Tuning an antibody against ribosomal-protein-alanine N-acetyltransferase

The target, ribosomal-protein-alanine N-acetyltransferase from Eubacteriales: MRRYTMKERRETETIFCNGCGKEIKIKDGVIREGLISVEKRWGYFSNKDNEVHRFDLCEECYDRMVSQFVIPVEKENEV

The starting antibody Fv: VH: QVQLVQSGAEVKKPGASVKVSCKASGYTLTKYVIHWVRQAPGQGLEWMGEIFPLNGKTNYNEKFKSRVTMTRDTSTSTVYMELSSLRSEDTAVYYCAREEFMISLILWGQGTTVTVSS VL: DIQMTQSPSSLSASVGDRVTITCRASQGIFKLLAWYQQKPGKAPKLLIYSADSLQTGVPSRFSGSGSGTDFTFTISSLQPEDIATYYCQQNKYFRVTFGQGTKLEIK

In silico complex, binder last:
């Protein structure tokens, strides 16, 4: 969940994790901790056609969510 | 059958430590966070903390932080709660409970009575 | 920590009555609130989660409402087996606190 301020344009003021309600650390407009952000535009073949859904999860909520997947997330090290 | 089975009742003297076990059966321990909640006789529920068995990460209630340690042993599908420097006010029933992500505490152990007396 | 103030601390009602219990959080918790039933000698049982979602297998006479700081738990028609103590619980930021409980008795 996000809250905004209006200055010259809309700017993100705060971000809350949709899973646990934690406020995400932002300093000087920069997110300072791990976060997954989702924006899904539902299309023609969905029961949610013309809807846009948005949410954010902190790293702890992400870990708790994916640990319960039947098929584990794929992981790849880039270094 | 999915269940949490706790160790048996304990009688301790003030100043001692107690270690309560909570064995998960019928599901994979590392998939779910385990909480510990206690209840003194005639009193309400008091949250002590939680452990994520996947990585061992803990979050403790500040009230117990200096005296409580939660650990897991994934090879035996068991989590533990150890409370040190026991006092008479630590006399309570201690529960473990499994968190379902985005829901809350559905699966509870049967409770472990800990009595602290001189 | 977020304090949960539950009201009333005890209450007596007749079978068939509508029962209402309230819970107030010391700061906003969105809908991160659950309601539990506990009978003597038993572990608590989850009834309502996310303030208003009925847990599977729980009778439809139980309901919850609210968001932010003010929450309500309702039994639409009290049954004899509903004698218990009821607790609200918040879990914002992985920090759990319970209300002090409401002991419900039948007249």
């Amino acid at each position: 969940m996000r809250r905004y301020t209006m200055k010259e344009r809309r700017e993100t003021e705060t971000i809350f994790c949709n899973g646990c309600g934690k406020e995400i650390k932002i300093k000087d407009g920069v997110i300072r901790e791990g976060l997954i952000s989702v924006e899904k535009r539902w299309g023609y073949f969905s029961n949610k056609d013309n809807e846009v859904h948005r949410f954010d999860l902190c790293e702890e909520c992400y870990d708790r969510m994916v640990s319960q997947f039947v098929i584990p997330v794929e992981k790849e090290n880039e270094v | 059958q999915v269940q949490l089975v706790q160790s048996g009742a304990e009688v301790k003297k003030p100043g001692a430590s107690v270690k309560v076990s909570c064995k998960a059966s019928g599901y994979t321990l590392t998939k779910y966070v385990i909480h510990w909640v206690r209840q003194a006789p005639g009193q309400g529920l008091e949250w002590m903390g939680e452990i994520f068995p996947l990585n061992g990460k803990t979050n403790y209630n500040e009230k117990f932080k200096s005296r409580v340690t939660m650990t897991r042993d994934t090879s035996t599908s068991t989590v533990y709660m150890e409370l040190s420097s026991l006092r008479s006010e630590d006399t309570a029933v201690y529960y473990c409970a499994r968190e379902e992500f985005m829901i809350s505490l559905i699966l509870w152990g049967q409770g472990t009575t800990v009595t602290v007396s001189s | 920590d977020i304090q949960m103030t539950q009201s009333p601390s005890s209450l007596s009602a007749s079978v068939g009555d509508r029962v209402t219990i309230t819970c107030r959080a010391s700061q906003g918790i969105f809908k991160l609130l659950a309601w539990y039933q506990q009978k003597p000698g038993k572990a608590p049982k989850l009834l309502i989660y996310s303030a208003d979602s009925l847990q599977t297998g729980v009778p439809s006479r139980f309901s919850g409402s609210g968001s932010g700081t003010d929450f309500t738990f309702t039994i639409s028609s009290l049954q004899p087996e509903d004698i218990a103590t009821y607790y609200c619980q918040q879990n914002k930021y992985f920090r759990v606190t319970f209300g002090q409980g409401t002991k419900l008795e039948i007249k």

The site combined a helix spanning E60 to Q68, a loop from G19 to K22, and strand residues M1 and F16. Antibody residues are marked HC (heavy chain) or LC (light chain) and numbered sequentially along each chain; unmarked residues are the target's. All structures and binding effects here were computed, not measured. Each mutant was built on and compared with the current lead, initially the starting design.

The first mutant combined HC E50P and HC F101L. The glutamate had formed a salt bridge with R64 near the like-charged E60, while the phenylalanine lay against C61, R64 and M65. The pair was predicted to weaken binding greatly. The antibody could not be placed reliably, but proline would forfeit the salt bridge, and leucine might cover less helix.

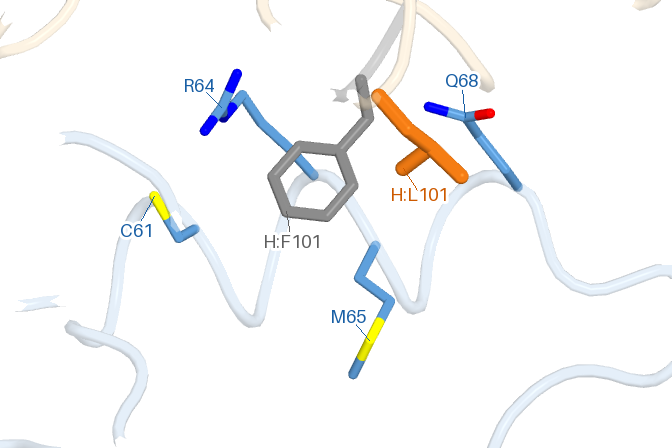
HC F101L near C61, R64 and M65, with the old side chain gray, the new one orange and target residues blue. These views use one predicted model apiece and draw its polar contacts as dashes; the discussion ignores those that don't recur across predictions.

Next, LC L32Y and LC F94A replaced a leucine touching C20 and a ring contacting C20, E60, C61 and R64. Predicted binding fell sharply. No trustworthy complex emerged, though alanine was plausibly too short to span loop and helix.

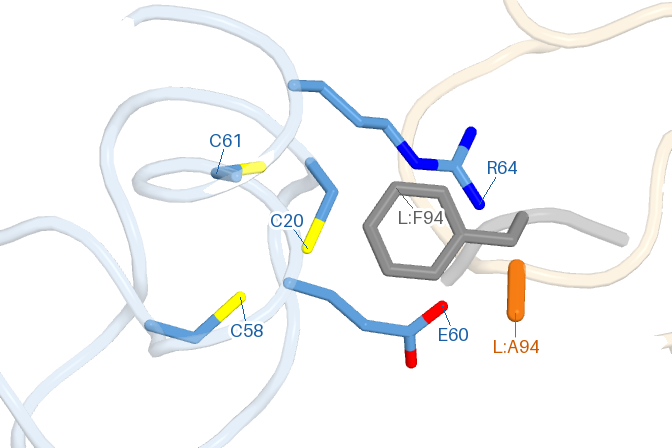
LC F94A, overlaid on the earlier design's pose, near C20, E60, C61 and R64.

HC K57I came with LC Y93E. The lysine had grazed E60; the tyrosine had rested on G21 and K22, with a backbone hydrogen bond to C20. These swaps were expected to hurt badly, and the modelled arrangement was too uncertain to show why.

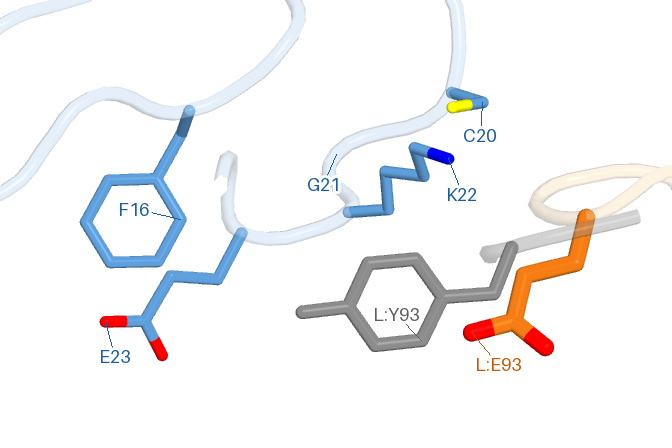
LC Y93E beside C20, G21 and K22.

LC F30L and LC F94G replaced two rings, the first against M1, F16 and G21, the second between C20 and the helix. Together they were predicted to weaken binding severely. New contacts could not be assigned, but lost aromatic surface was a possible cause.

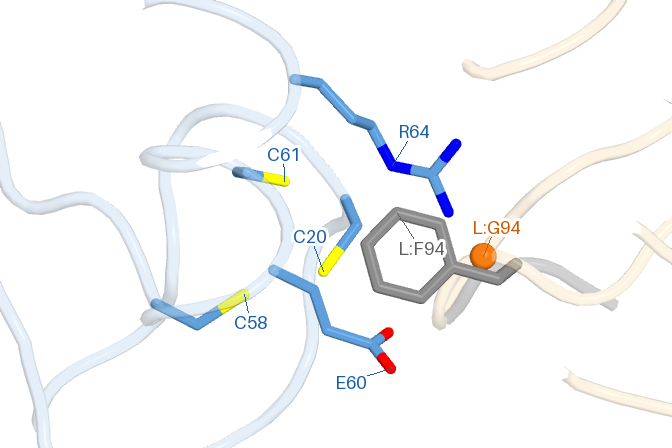
LC F94G with C20, E60, C61 and R64.

HC V33D changed a valine lying against R64, and LC N91F an asparagine that skimmed C20. The mutant was expected to bind far more weakly. Its placement was unresolved; the cost of burying a charge or fitting a bulky ring may have contributed.

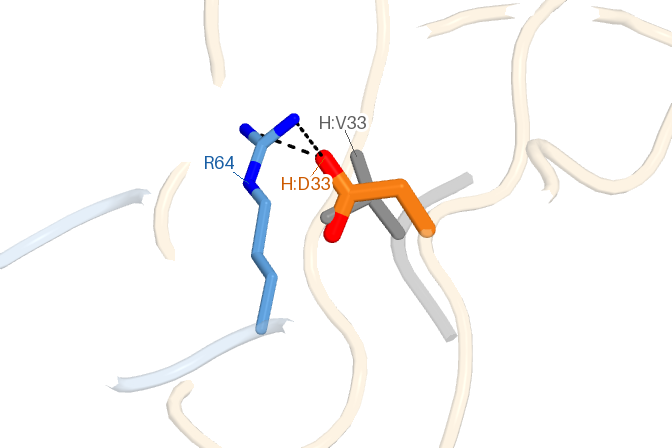
HC V33D next to R64.

HC M102L and LC F94Y altered the methionine on G19 and the ring between C20 and the helix. This pair was predicted to strengthen binding and became the current lead. Leucine still touched G19, while tyrosine kept C20, C61 and R64 but no longer lay against E60. Both swaps preserved side-chain character, which probably made them tolerable, although the contacts did not explain the gain.

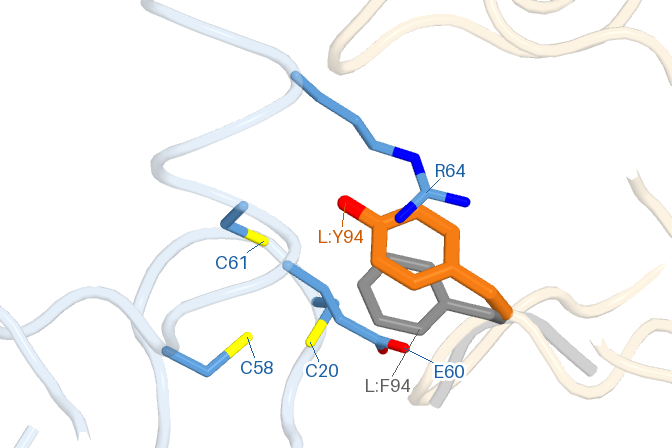
LC F94Y among C20, E60, C61 and R64.

LC Y93V and LC Y94H then replaced neighbouring tyrosines, the first touching K22 and bonded to the C20 backbone, the second contacting C20, C61 and R64. The swaps were expected to help, and both were carried forward. Valine retained its predecessor's contacts, suggesting that no ring was needed there. Histidine met C20, E60 and R64 and hydrogen-bonded to R64, so a compact polar ring may have suited this charged patch.

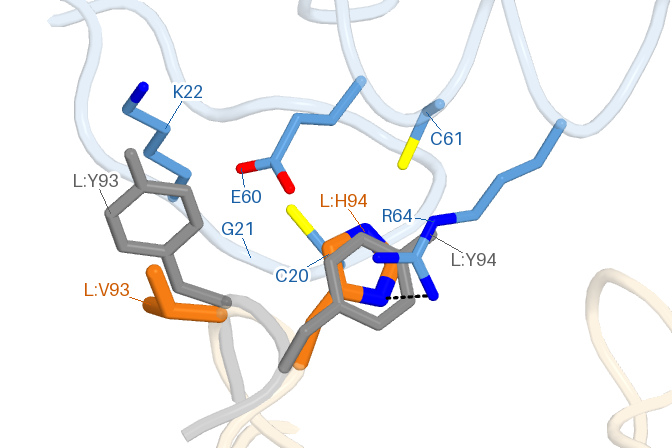
LC Y93V and LC Y94H near C20, K22, E60 and R64.

HC L102E and LC V93S exchanged the leucine on G19 and the valine on K22. Binding was predicted to weaken. Serine preserved the K22 contact and the backbone bond to C20, but glutamate found no lasting partner. HC F101 also lost C61 and R64, while HC I103 gained C20. Perhaps the added charge unsettled this heavy-chain loop.

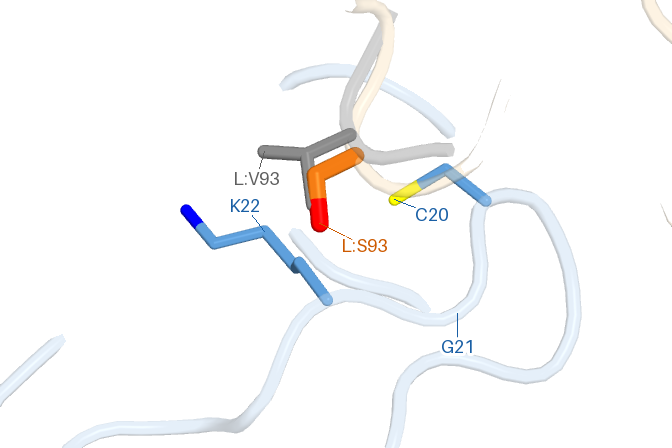
LC V93S alongside C20, G21 and K22.

HC E50N replaced the glutamate paired with R64, and HC F52Y the phenylalanine on D63 and S67. The combination was expected to hurt. Tyrosine hydrogen-bonded to S67 and the D63 backbone, whereas asparagine made no consistent contact. The new bonds apparently did not repay the lost salt bridge.

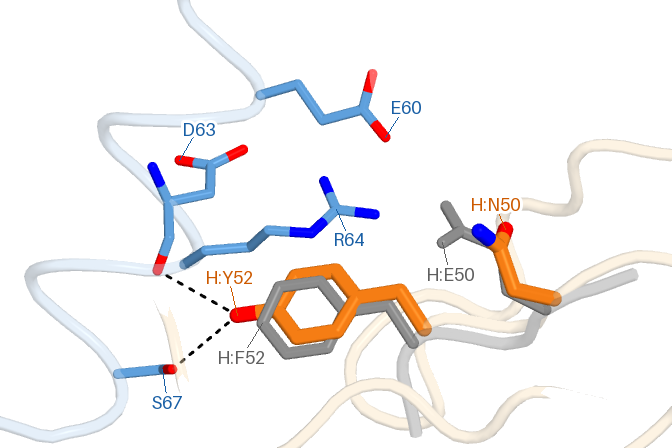
HC F52Y and HC E50N with E60, D63, R64 and S67.

HC Y32D and LC V93R changed a tyrosine resting on Q68 and the valine beside K22. A large loss of binding was predicted. Aspartate only brushed S67 and Q68, while arginine kept valine's contacts. Reduced cover of Q68, a positive charge near K22, or both could have been responsible.

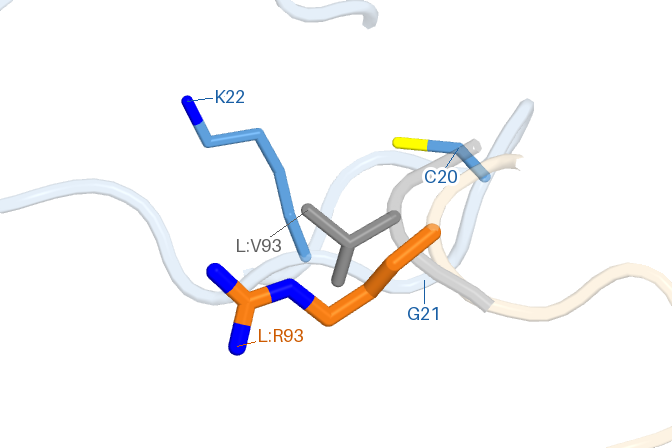
LC V93R beside C20, G21 and K22.

HC V33I and HC F101N replaced the valine on R64 and the ring across C61, R64 and M65. They were predicted to weaken binding substantially. Isoleucine still reached R64, but asparagine held no stable contact. The lead's salt bridge from HC K57 to E60 and contact between HC L102 and G19 also disappeared, though HC K31 gained Q68. Losing the ring seemed the likelier cause, but neither swap was tested alone.

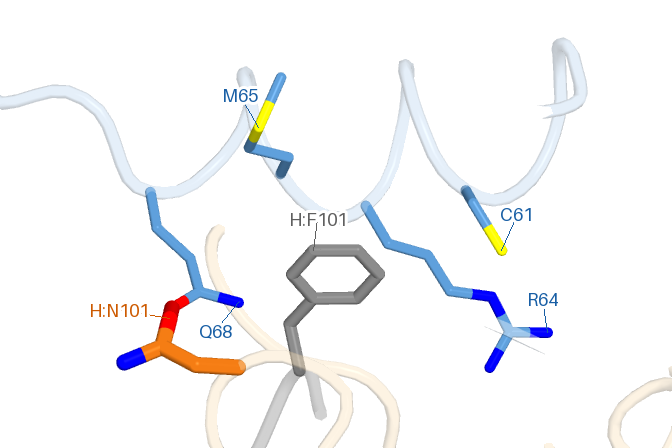
HC F101N near C61, R64 and M65.

HC L54I and HC L102R swapped two leucines, one just reaching S67 and the other against G19. This was expected to hurt considerably. No dependable bound structure resulted; like glutamate earlier, arginine may have been a poor substitute for a nonpolar contact with glycine.

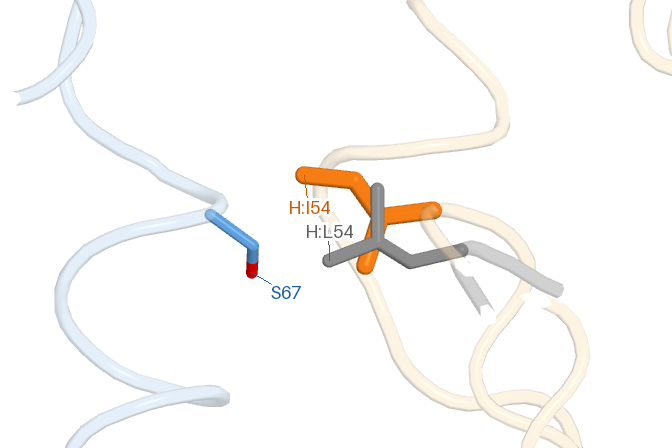
HC L54I next to S67.

HC E50Y and HC L54F replaced the glutamate between E60 and R64 and the leucine grazing S67. The mutant was predicted to bind more strongly and took over as the current lead. Tyrosine hydrogen-bonded to E60, and phenylalanine lay on D63 and S67. HC E99 settled against R64, while LC H94 gained C61 but lost its hydrogen bond to R64. Trading repulsion for a hydrogen bond, together with broader helix coverage, probably outweighed the surrendered salt bridge.

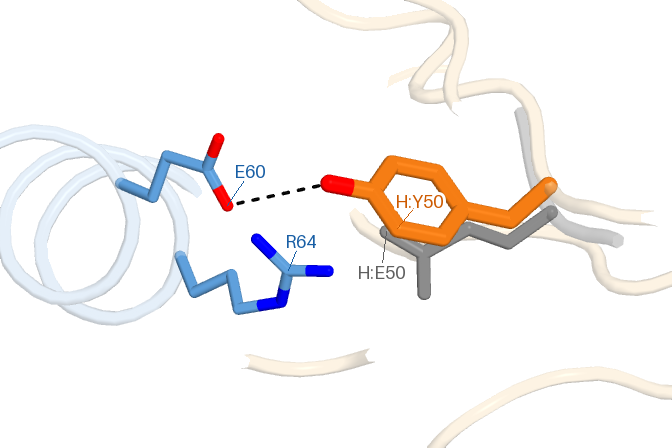
HC E50Y with E60 and R64.

HC V33Y and HC Y50Q changed the valine on R64 and the tyrosine bonded to E60. Weaker binding was predicted. The new tyrosine touched R64, and both the glutamine and LC H94 hydrogen-bonded to it. However, the tyrosine bond to E60 was gone, HC F52 lost D63 and R64, and HC F54 lost S67. Extra bulk near R64 may have displaced those rings.

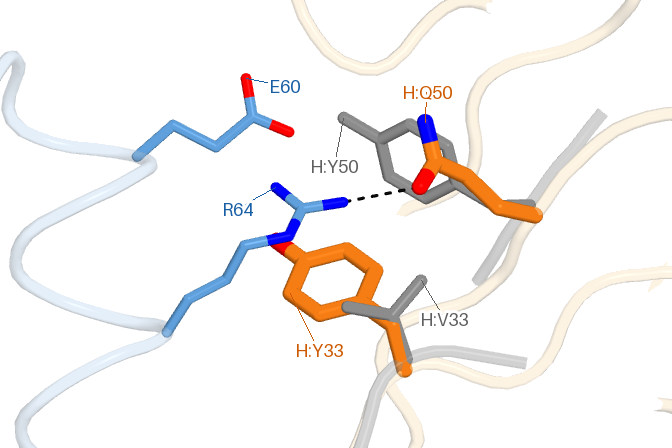
HC Y50Q and HC V33Y near E60 and R64.

HC L102Q and LC H94A replaced the leucine on G19 and the histidine against C20, C61 and R64. These swaps were expected to hurt greatly. The binding geometry was uncertain, but the result echoed earlier mutants lacking a ring at LC 94.

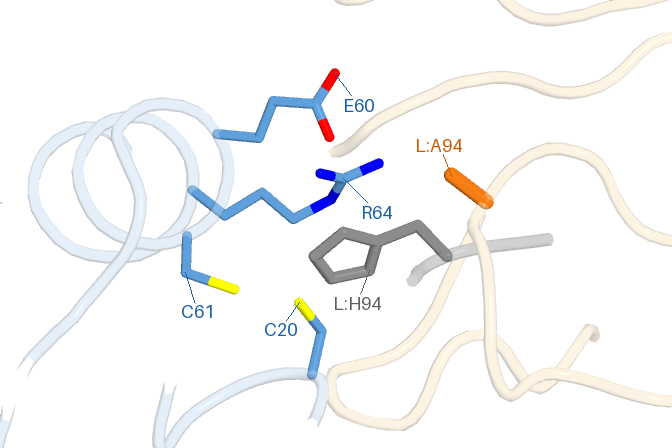
LC H94A among C20, E60, C61 and R64.

The best design carried HC E50Y, HC L54F, HC M102L, LC Y93V and LC F94H. It was predicted to bind far better than the start, with moderate confidence in its modelled interface.

Its sequence: VH: QVQLVQSGAEVKKPGASVKVSCKASGYTLTKYVIHWVRQAPGQGLEWMGYIFPFNGKTNYNEKFKSRVTMTRDTSTSTVYMELSSLRSEDTAVYYCAREEFLISLILWGQGTTVTVSS VL: DIQMTQSPSSLSASVGDRVTITCRASQGIFKLLAWYQQKPGKAPKLLIYSADSLQTGVPSRFSGSGSGTDFTFTISSLQPEDIATYYCQQNKVHRVTFGQGTKLEIK

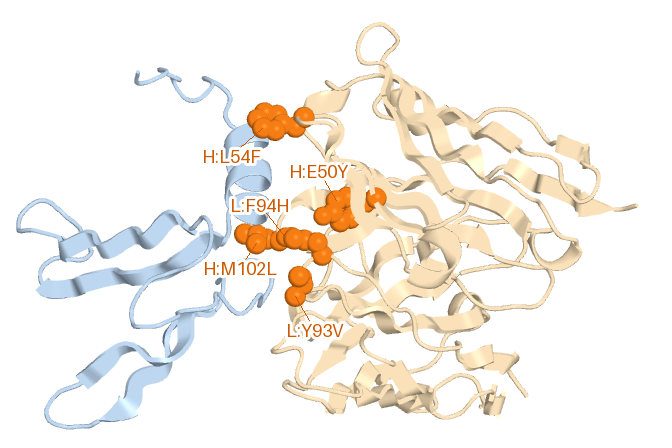
The final complex, with the target pale blue, the antibody pale orange and side chains that differ from the start as orange spheres.

For this target, the predictions favored aromatic cover of the helix from HC Y32, HC F52, HC F54 and HC F101, with a small HC V33 beside R64. They also favored partners for the helix's charges: HC E99 for R64, HC Y50 and HC K57 for E60, and HC N55 for D63. Around the target loop, the preferred arrangement had nonpolar HC L102 on G19, LC F30 over M1, F16 and G21, and LC V93 bonding through its backbone to C20. A ring at LC 94, histidine in the best design, linked loop and helix.

Because swaps came in pairs, these individual preferences remain inferences. The predictions argued against removing the rings at HC 101 or LC 94, placing polar or charged side chains at HC 102, and introducing charge at LC 93.